The target is a thioesterase from Actinomycetes.

Target sequence: MPFTSTTHVRWPDVDQNGHMRTTAYLDAAEDNRMQYFASAGFPVAEFAARRIGPVSHGDDIRYRAELRLLDPVVVELRLAGLASDGARFRLHNRIVRADGRTAATIVTTAGWLDLDARKLVTPSDDLLAVLTGLERTQDFAELPSPLARA

Starting binder: REEVVELSVFNPFAELLGLSGDGDDDDGFDLVELAKQFLDDDDADYEERSEIRASVTPNSIRFAVTLKRN

All structures and reported effects on binding come from computation rather than experiment.

## Mutant 1

What do p.Leu7Phe, p.Leu17Ala and p.Thr57Lys do to the starting binder, the first baseline?

The mutant scores below it and cannot be placed reliably on the target. Binder Leu7 originally touches target His57, Leu17 meets target Leu113, Leu115 and Arg118, and Thr57 hydrogen-bonds to target Asp27. Shortening Leu17 may cost hydrophobic contact, but the cause is unresolved.

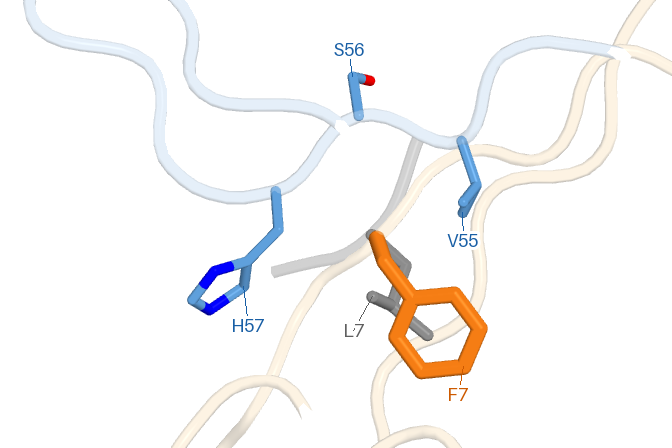
The p.Leu7Phe site near target Val55, Ser56 and His57, with the old side chain gray, the new orange and target residues blue. The close-ups each come from a single predicted structure, whose polar contacts are dashed; the text follows the consensus of the predictions, so the two can differ.

## Mutant 2

How do p.Val5Ile, p.Val9Leu and p.Pro12Leu fare?

They underperform in silico, leaving the binding mode uncertain. In the baseline, the first-strand valines only graze target His57 and Val55, while Pro12, in the first helix, rests against target Val44. Replacing rigid proline might disturb that helix.

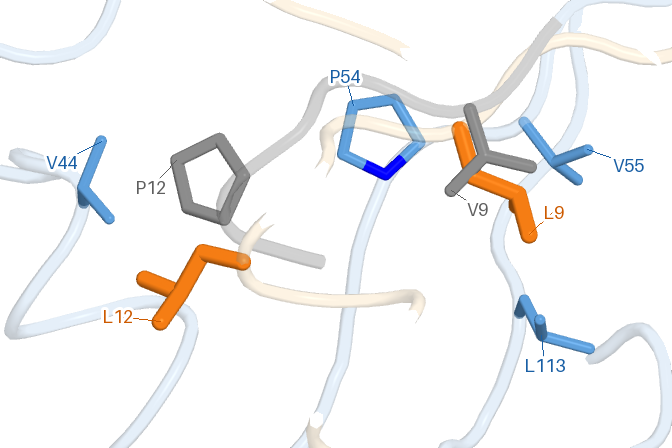
Substitutions p.Val9Leu and p.Pro12Leu with target Val44, Pro54, Val55 and Leu113.

## Mutant 3

What happens with p.Leu7Phe, p.Phe29Gly and p.Asp40Ser?

The mutant scores level with the baseline, which stays. Binder position 7 shifts from target His57 to Val55. In the binder's loops, Gly29 gives up contact with target Leu113 and Arg118, and Ser40 loses the salt bridge to target Arg88. These contacts seem dispensable, though binder Asp27 may compensate by pairing with target Arg118.

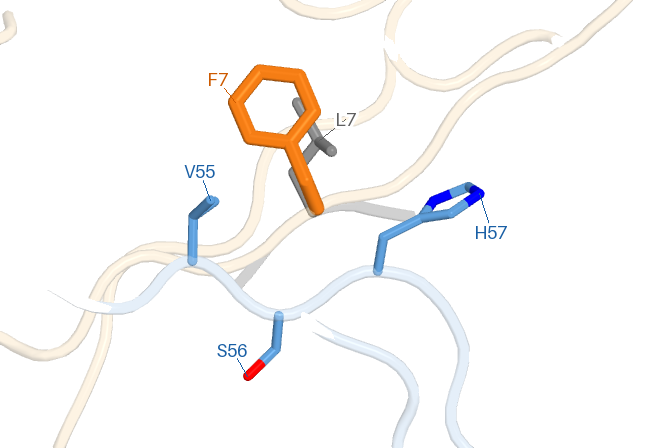
Substitution p.Leu7Phe beside target Val55, Ser56 and His57.

## Mutant 4

What comes of p.Phe10Tyr, p.Leu17Val and p.Leu34Ile?

This combination scores below the baseline and yields no dependable complex. The original residues make hydrophobic contacts: Phe10 with target Met34, Leu17 with target Leu113 and Leu115, and Leu34 with target Leu120. An added hydroxyl could fit poorly, as could beta-branched side chains in the binder's helices.

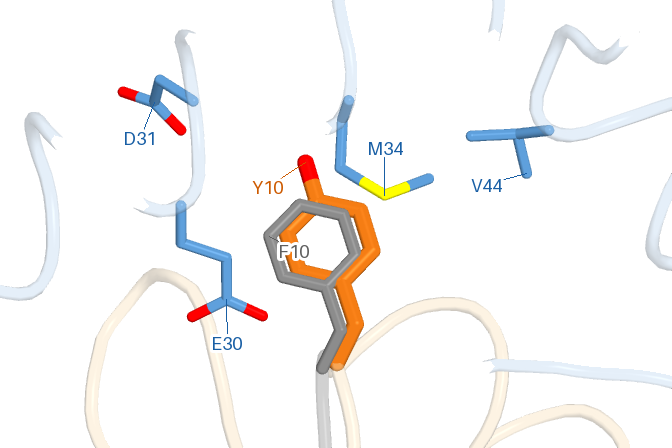
The p.Phe10Tyr site with target Glu30, Asp31, Met34 and Val44.

## Mutant 5

How does the binder respond to p.Phe10Met and p.Ser55Glu?

It outperforms the baseline in silico and replaces it. Met10, on the first strand, keeps the contact with target Met34 and adds target Glu30, perhaps because a flexible chain follows that helix better than a ring. Binder position 55 makes no lasting target contact either way, though its contribution cannot be excluded.

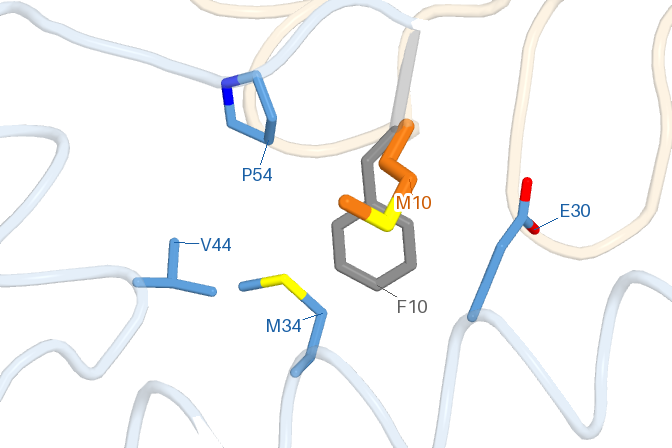
Substitution p.Phe10Met with target Glu30, Met34, Val44 and Pro54.

## Mutant 6

What is the effect of p.Phe29Tyr and p.Asn59Lys?

The pair scores below the baseline. Tyr29 leaves target Leu113 and Arg118, a loss tolerated in mutant 3, so suspicion falls on loop position 59. Lysine there forms a salt bridge with target Asp31, but loses asparagine's hydrogen bond to the target Asp27 backbone and brings positive charge near target Arg10.

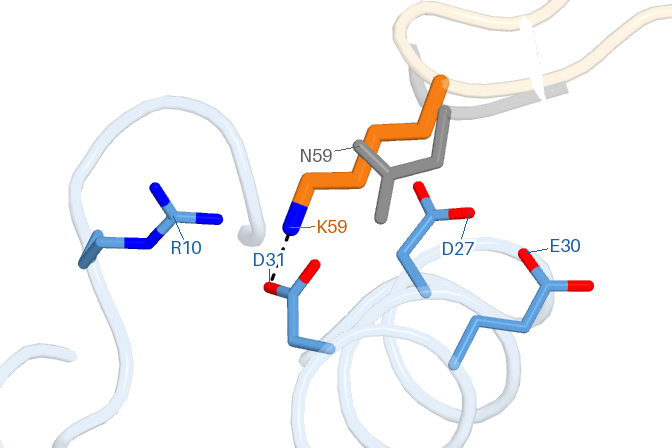
Substitution p.Asn59Lys among target Arg10, Asp27, Glu30 and Asp31.

## Mutant 7

Where do p.Pro12Met, p.Phe29Ile, p.Phe38Ala and p.Arg62Tyr leave the binder?

It scores far below the baseline, with no trustworthy placement. Alanine removes the second-helix ring that lay against target Val55, His57, Gly111 and Leu120, and tyrosine cannot reproduce Arg62's salt bridges to target Glu30 and Asp59. Either could matter, as could disturbing binder Pro12 or Phe29.

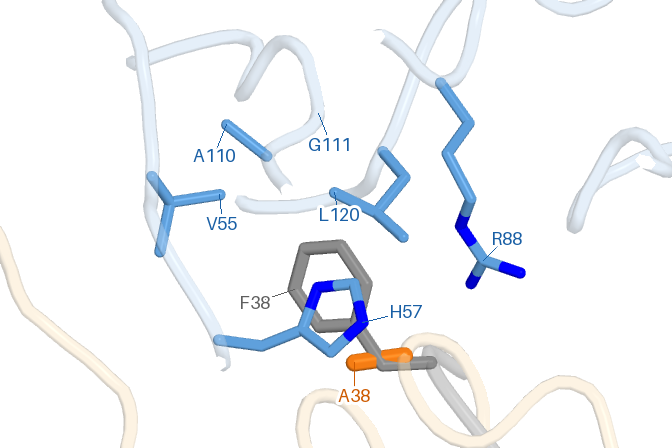
The p.Phe38Ala site with target Val55, His57, Arg88, Ala110, Gly111 and Leu120.

## Mutant 8

What about p.Phe38His with p.Arg62Tyr?

In silico, this mutant underperforms. The smaller, more polar His38 retains target His57 and Leu120 but loses Val55, Gly111 and the backbone hydrogen bond to Arg88. Tyr62, on the third strand, still touches target Leu26 and hydrogen-bonds to Glu30, but the salt bridges disappear. Both changes plausibly contribute.

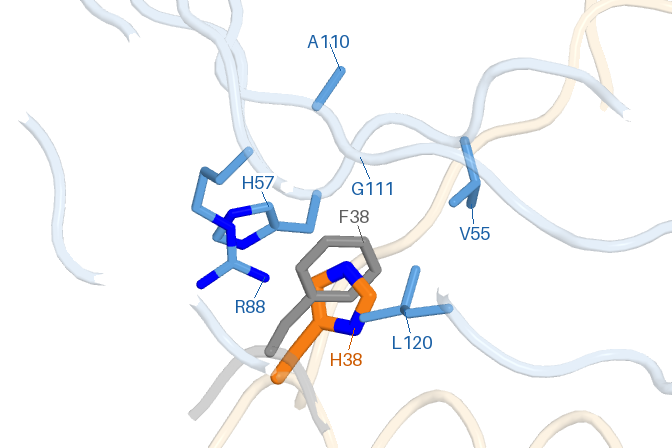
Substitution p.Phe38His with target Val55, His57, Arg88, Ala110, Gly111 and Leu120.

## Mutant 9

How do p.Asp27Thr, p.Glu33Asp and p.Pro58Ala compare with the baseline?

They score above it and are carried forward. Binder Thr27 preserves a backbone hydrogen bond to target Arg118, position 33 stays off the interface, and Ala58 touches target Asp27 more lightly than proline did. Neighboring binder Thr57 regains contact with target Thr23 and Asp27, suggesting that this loop settles better, though no substitution can be singled out.

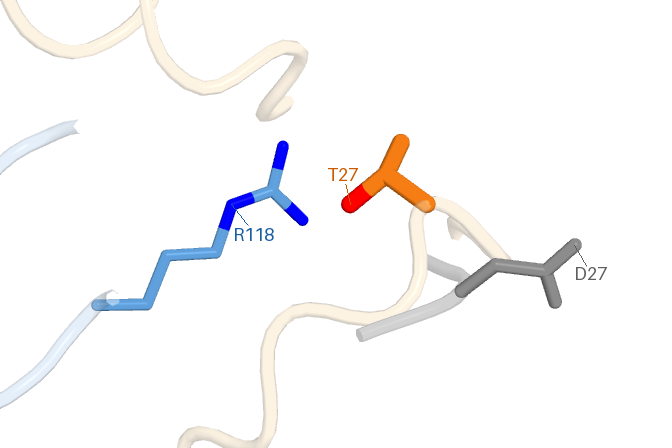
Substitution p.Asp27Thr beside target Arg118.

## Mutant 10

What follows from p.Phe29Leu, p.Leu34Thr and p.Phe38Trp?

The score falls far below the baseline. Trp38 reaches target Thr109 and Ala110 and hydrogen-bonds to His57, yet both it and Thr34 lose target Val55. Leu29 loses touch with the target, and the salt bridge from binder Asp40 to target Arg88 breaks. A bulkier ring beside a polar threonine may seat the second helix poorly, despite the new contacts.

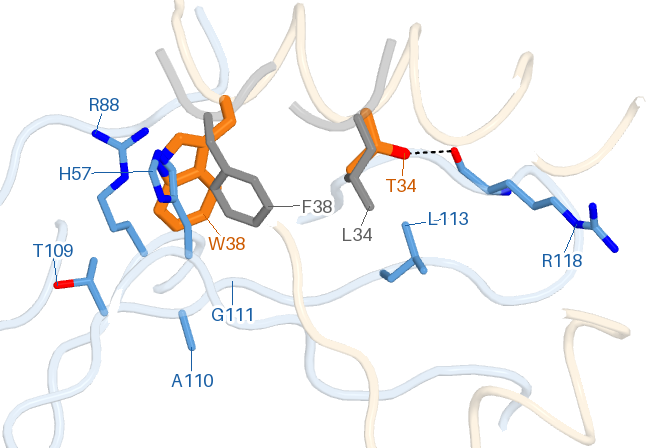
Substitutions p.Phe38Trp and p.Leu34Thr with target His57, Arg88, Thr109, Ala110, Gly111, Leu113 and Arg118.

## Mutant 11

How does pairing p.Gln37Trp with p.Asp42Glu turn out?

It underperforms the baseline in silico. Trp37 lies against target Lys119 and Leu120 but lacks glutamine's hydrogen bond to the Leu120 backbone. Loop residue Glu42 leaves target Arg149 and only brushes Pro146. Added bulk apparently does not repay the lost interactions.

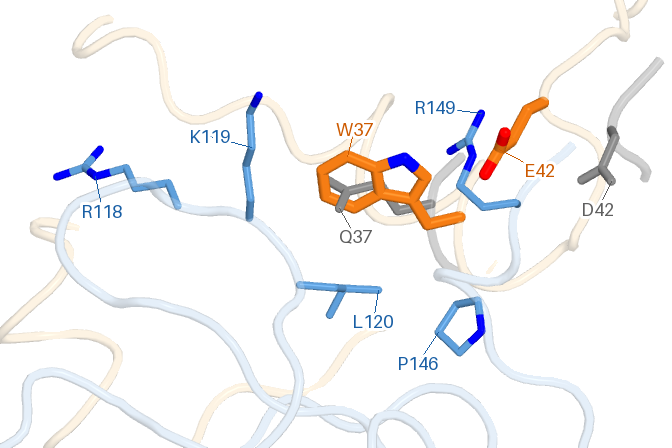
Substitutions p.Gln37Trp and p.Asp42Glu with target Arg118, Lys119, Leu120, Pro146 and Arg149.

## Mutant 12

What do p.Glu6Asp, p.Leu16Met and p.Ser20Arg produce?

The score is essentially unchanged, and the baseline stands. Asp6 skims target Ser56, His57 and Gly58 as glutamate did, Met16 inherits leucine's hydrophobic contacts with target Ala48 and Leu115, and loop position 20 remains unengaged.

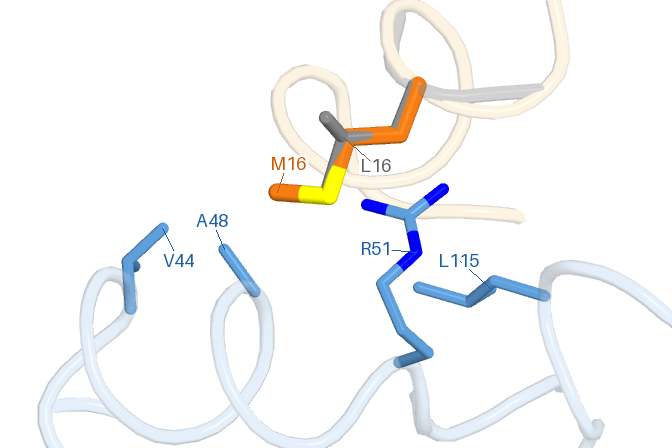
Substitution p.Leu16Met with target Val44, Ala48, Arg51 and Leu115.

## Mutant 13

And if p.Glu6Asp and p.Leu16Met come with p.Glu3Asp and p.Asp40Asn?

This mutant outperforms the baseline in silico and takes its place. Neutral Asn40 trades the salt bridge to target Arg88 for hydrogen bonds to the backbone of target Pro146 and Ala148; unlike aspartate, its amide can donate them. Asp6 now pairs backbone to backbone with target Gly58, Met16 keeps its partners, and Asp3 makes no persistent contact. Given mutant 12, Asn40 is a likely but unproven contributor.

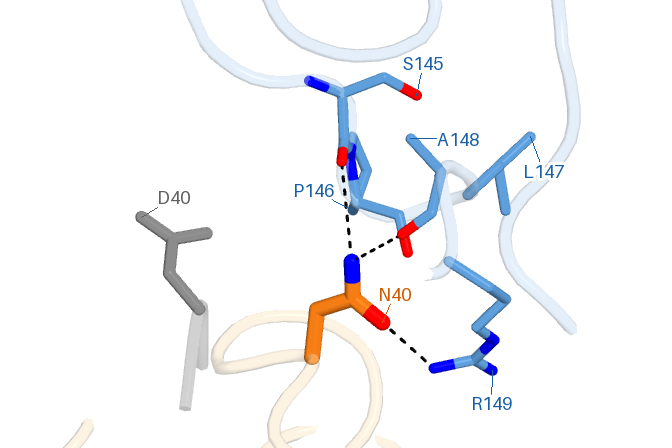
Substitution p.Asp40Asn near target Ser145 to Arg149, with the old binder laid onto the new pose.

## Mutant 14

What results from p.Val9Ile, p.Asp41Gln and p.Glu47Ser?

The mutant scores below the baseline. Ile9 touches target Val55 just as valine did, and loop positions 41 and 47 have no stable target partner before or after. Binder Asn40 loses its hydrogen bond to target Pro146, but the substituted residues' own contacts do not explain the drop.

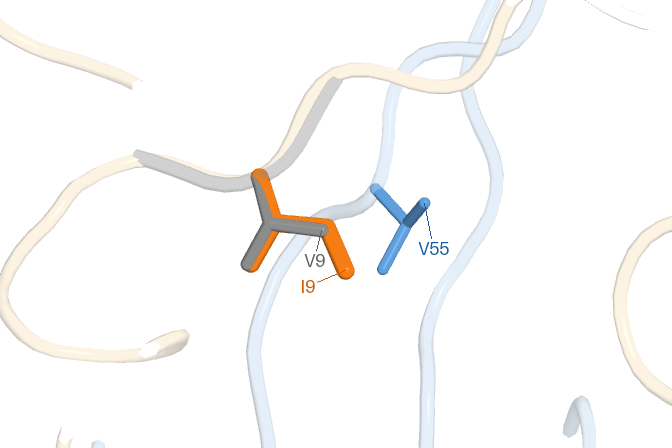
Substitution p.Val9Ile beside target Val55.

## Mutant 15

How does the binder do with p.Asn40Gly and p.Asp42Glu?

It underperforms in silico. Glu42 maintains aspartate's salt bridge to target Arg149, whereas Gly40 loses the hydrogen bonds to target Pro146 and Ala148. The missing amide seems the likelier cause.

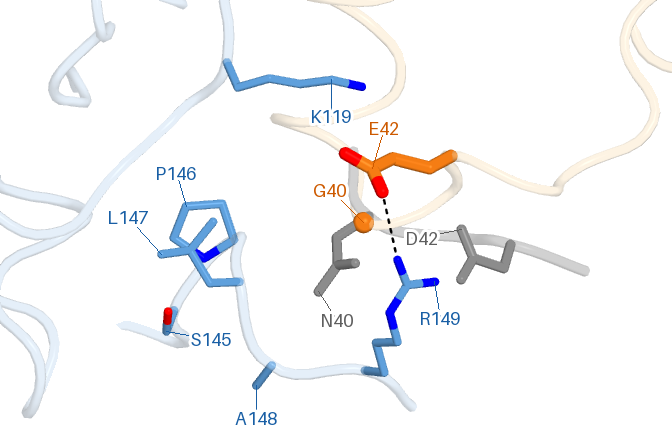
Substitutions p.Asn40Gly and p.Asp42Glu with target Lys119 and Ser145 to Arg149.

## Mutant 16

What happens when p.Met10Phe, p.Asn40Asp and p.Ala58Pro restore starting residues?

The result scores far below the baseline. Phe10 still meets target Glu30 and Met34, and Pro58, like alanine, grazes target Asp27. Asp40 forms salt bridges with target Arg88 and Arg149 but abandons the Pro146 and Ala148 backbone. Charge pairing may be a poor exchange here, although the reversions cannot be weighed separately.

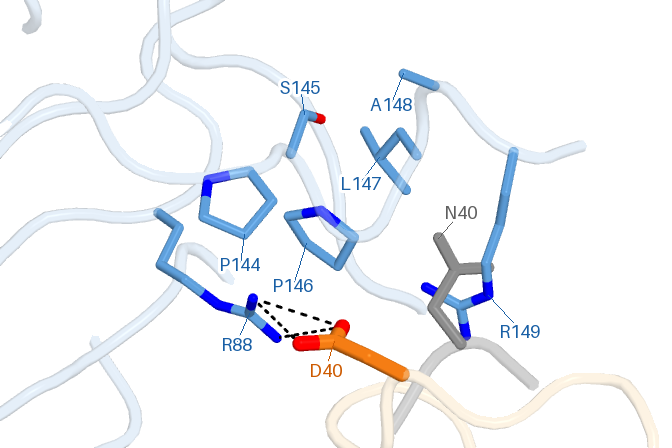
Substitution p.Asn40Asp with target Arg88 and Pro144 to Arg149.

## What the predictions favor

Mutant 13 is the best design, combining its substitutions with those of mutants 5 and 9. It scores far above the starting binder, with a confidently modelled interface.

Final binder: REDVVDLSVMNPFAEMLGLSGDGDDDTGFDLVDLAKQFLNDDDADYEERSEIRAEVTANSIRFAVTLKRN

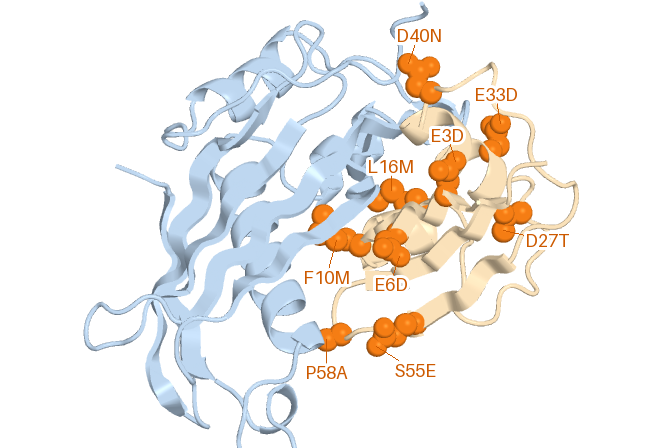
The final complex, with the target pale blue, the binder pale orange and side chains that differ from the start as orange spheres.

The predictions favor a binder strand whose positions 6 and 8 pair with the backbone of target Gly58 and Ser56, flanked by hydrophobic side chains. Binder Met10, Pro12, Phe13, Met16 and Leu17 cover the surface running from target Met34, Val44 and Phe47 to Leu113 and Leu115. Binder Leu34 and Phe38 meet target Leu120, and every mutant replacing Phe38, with a smaller or larger residue, scores lower.

Around these, the models prefer amides at binder positions 37, 40 and 59 that hydrogen-bond to target backbone, and Arg62 facing acidic target Glu30 and Asp59. Since substitutions were tested in groups, these preferences are inferences. They argue against shortening Leu17, making position 34 polar, placing lysine near target Arg10, or giving up those amides for bulk or salt bridges.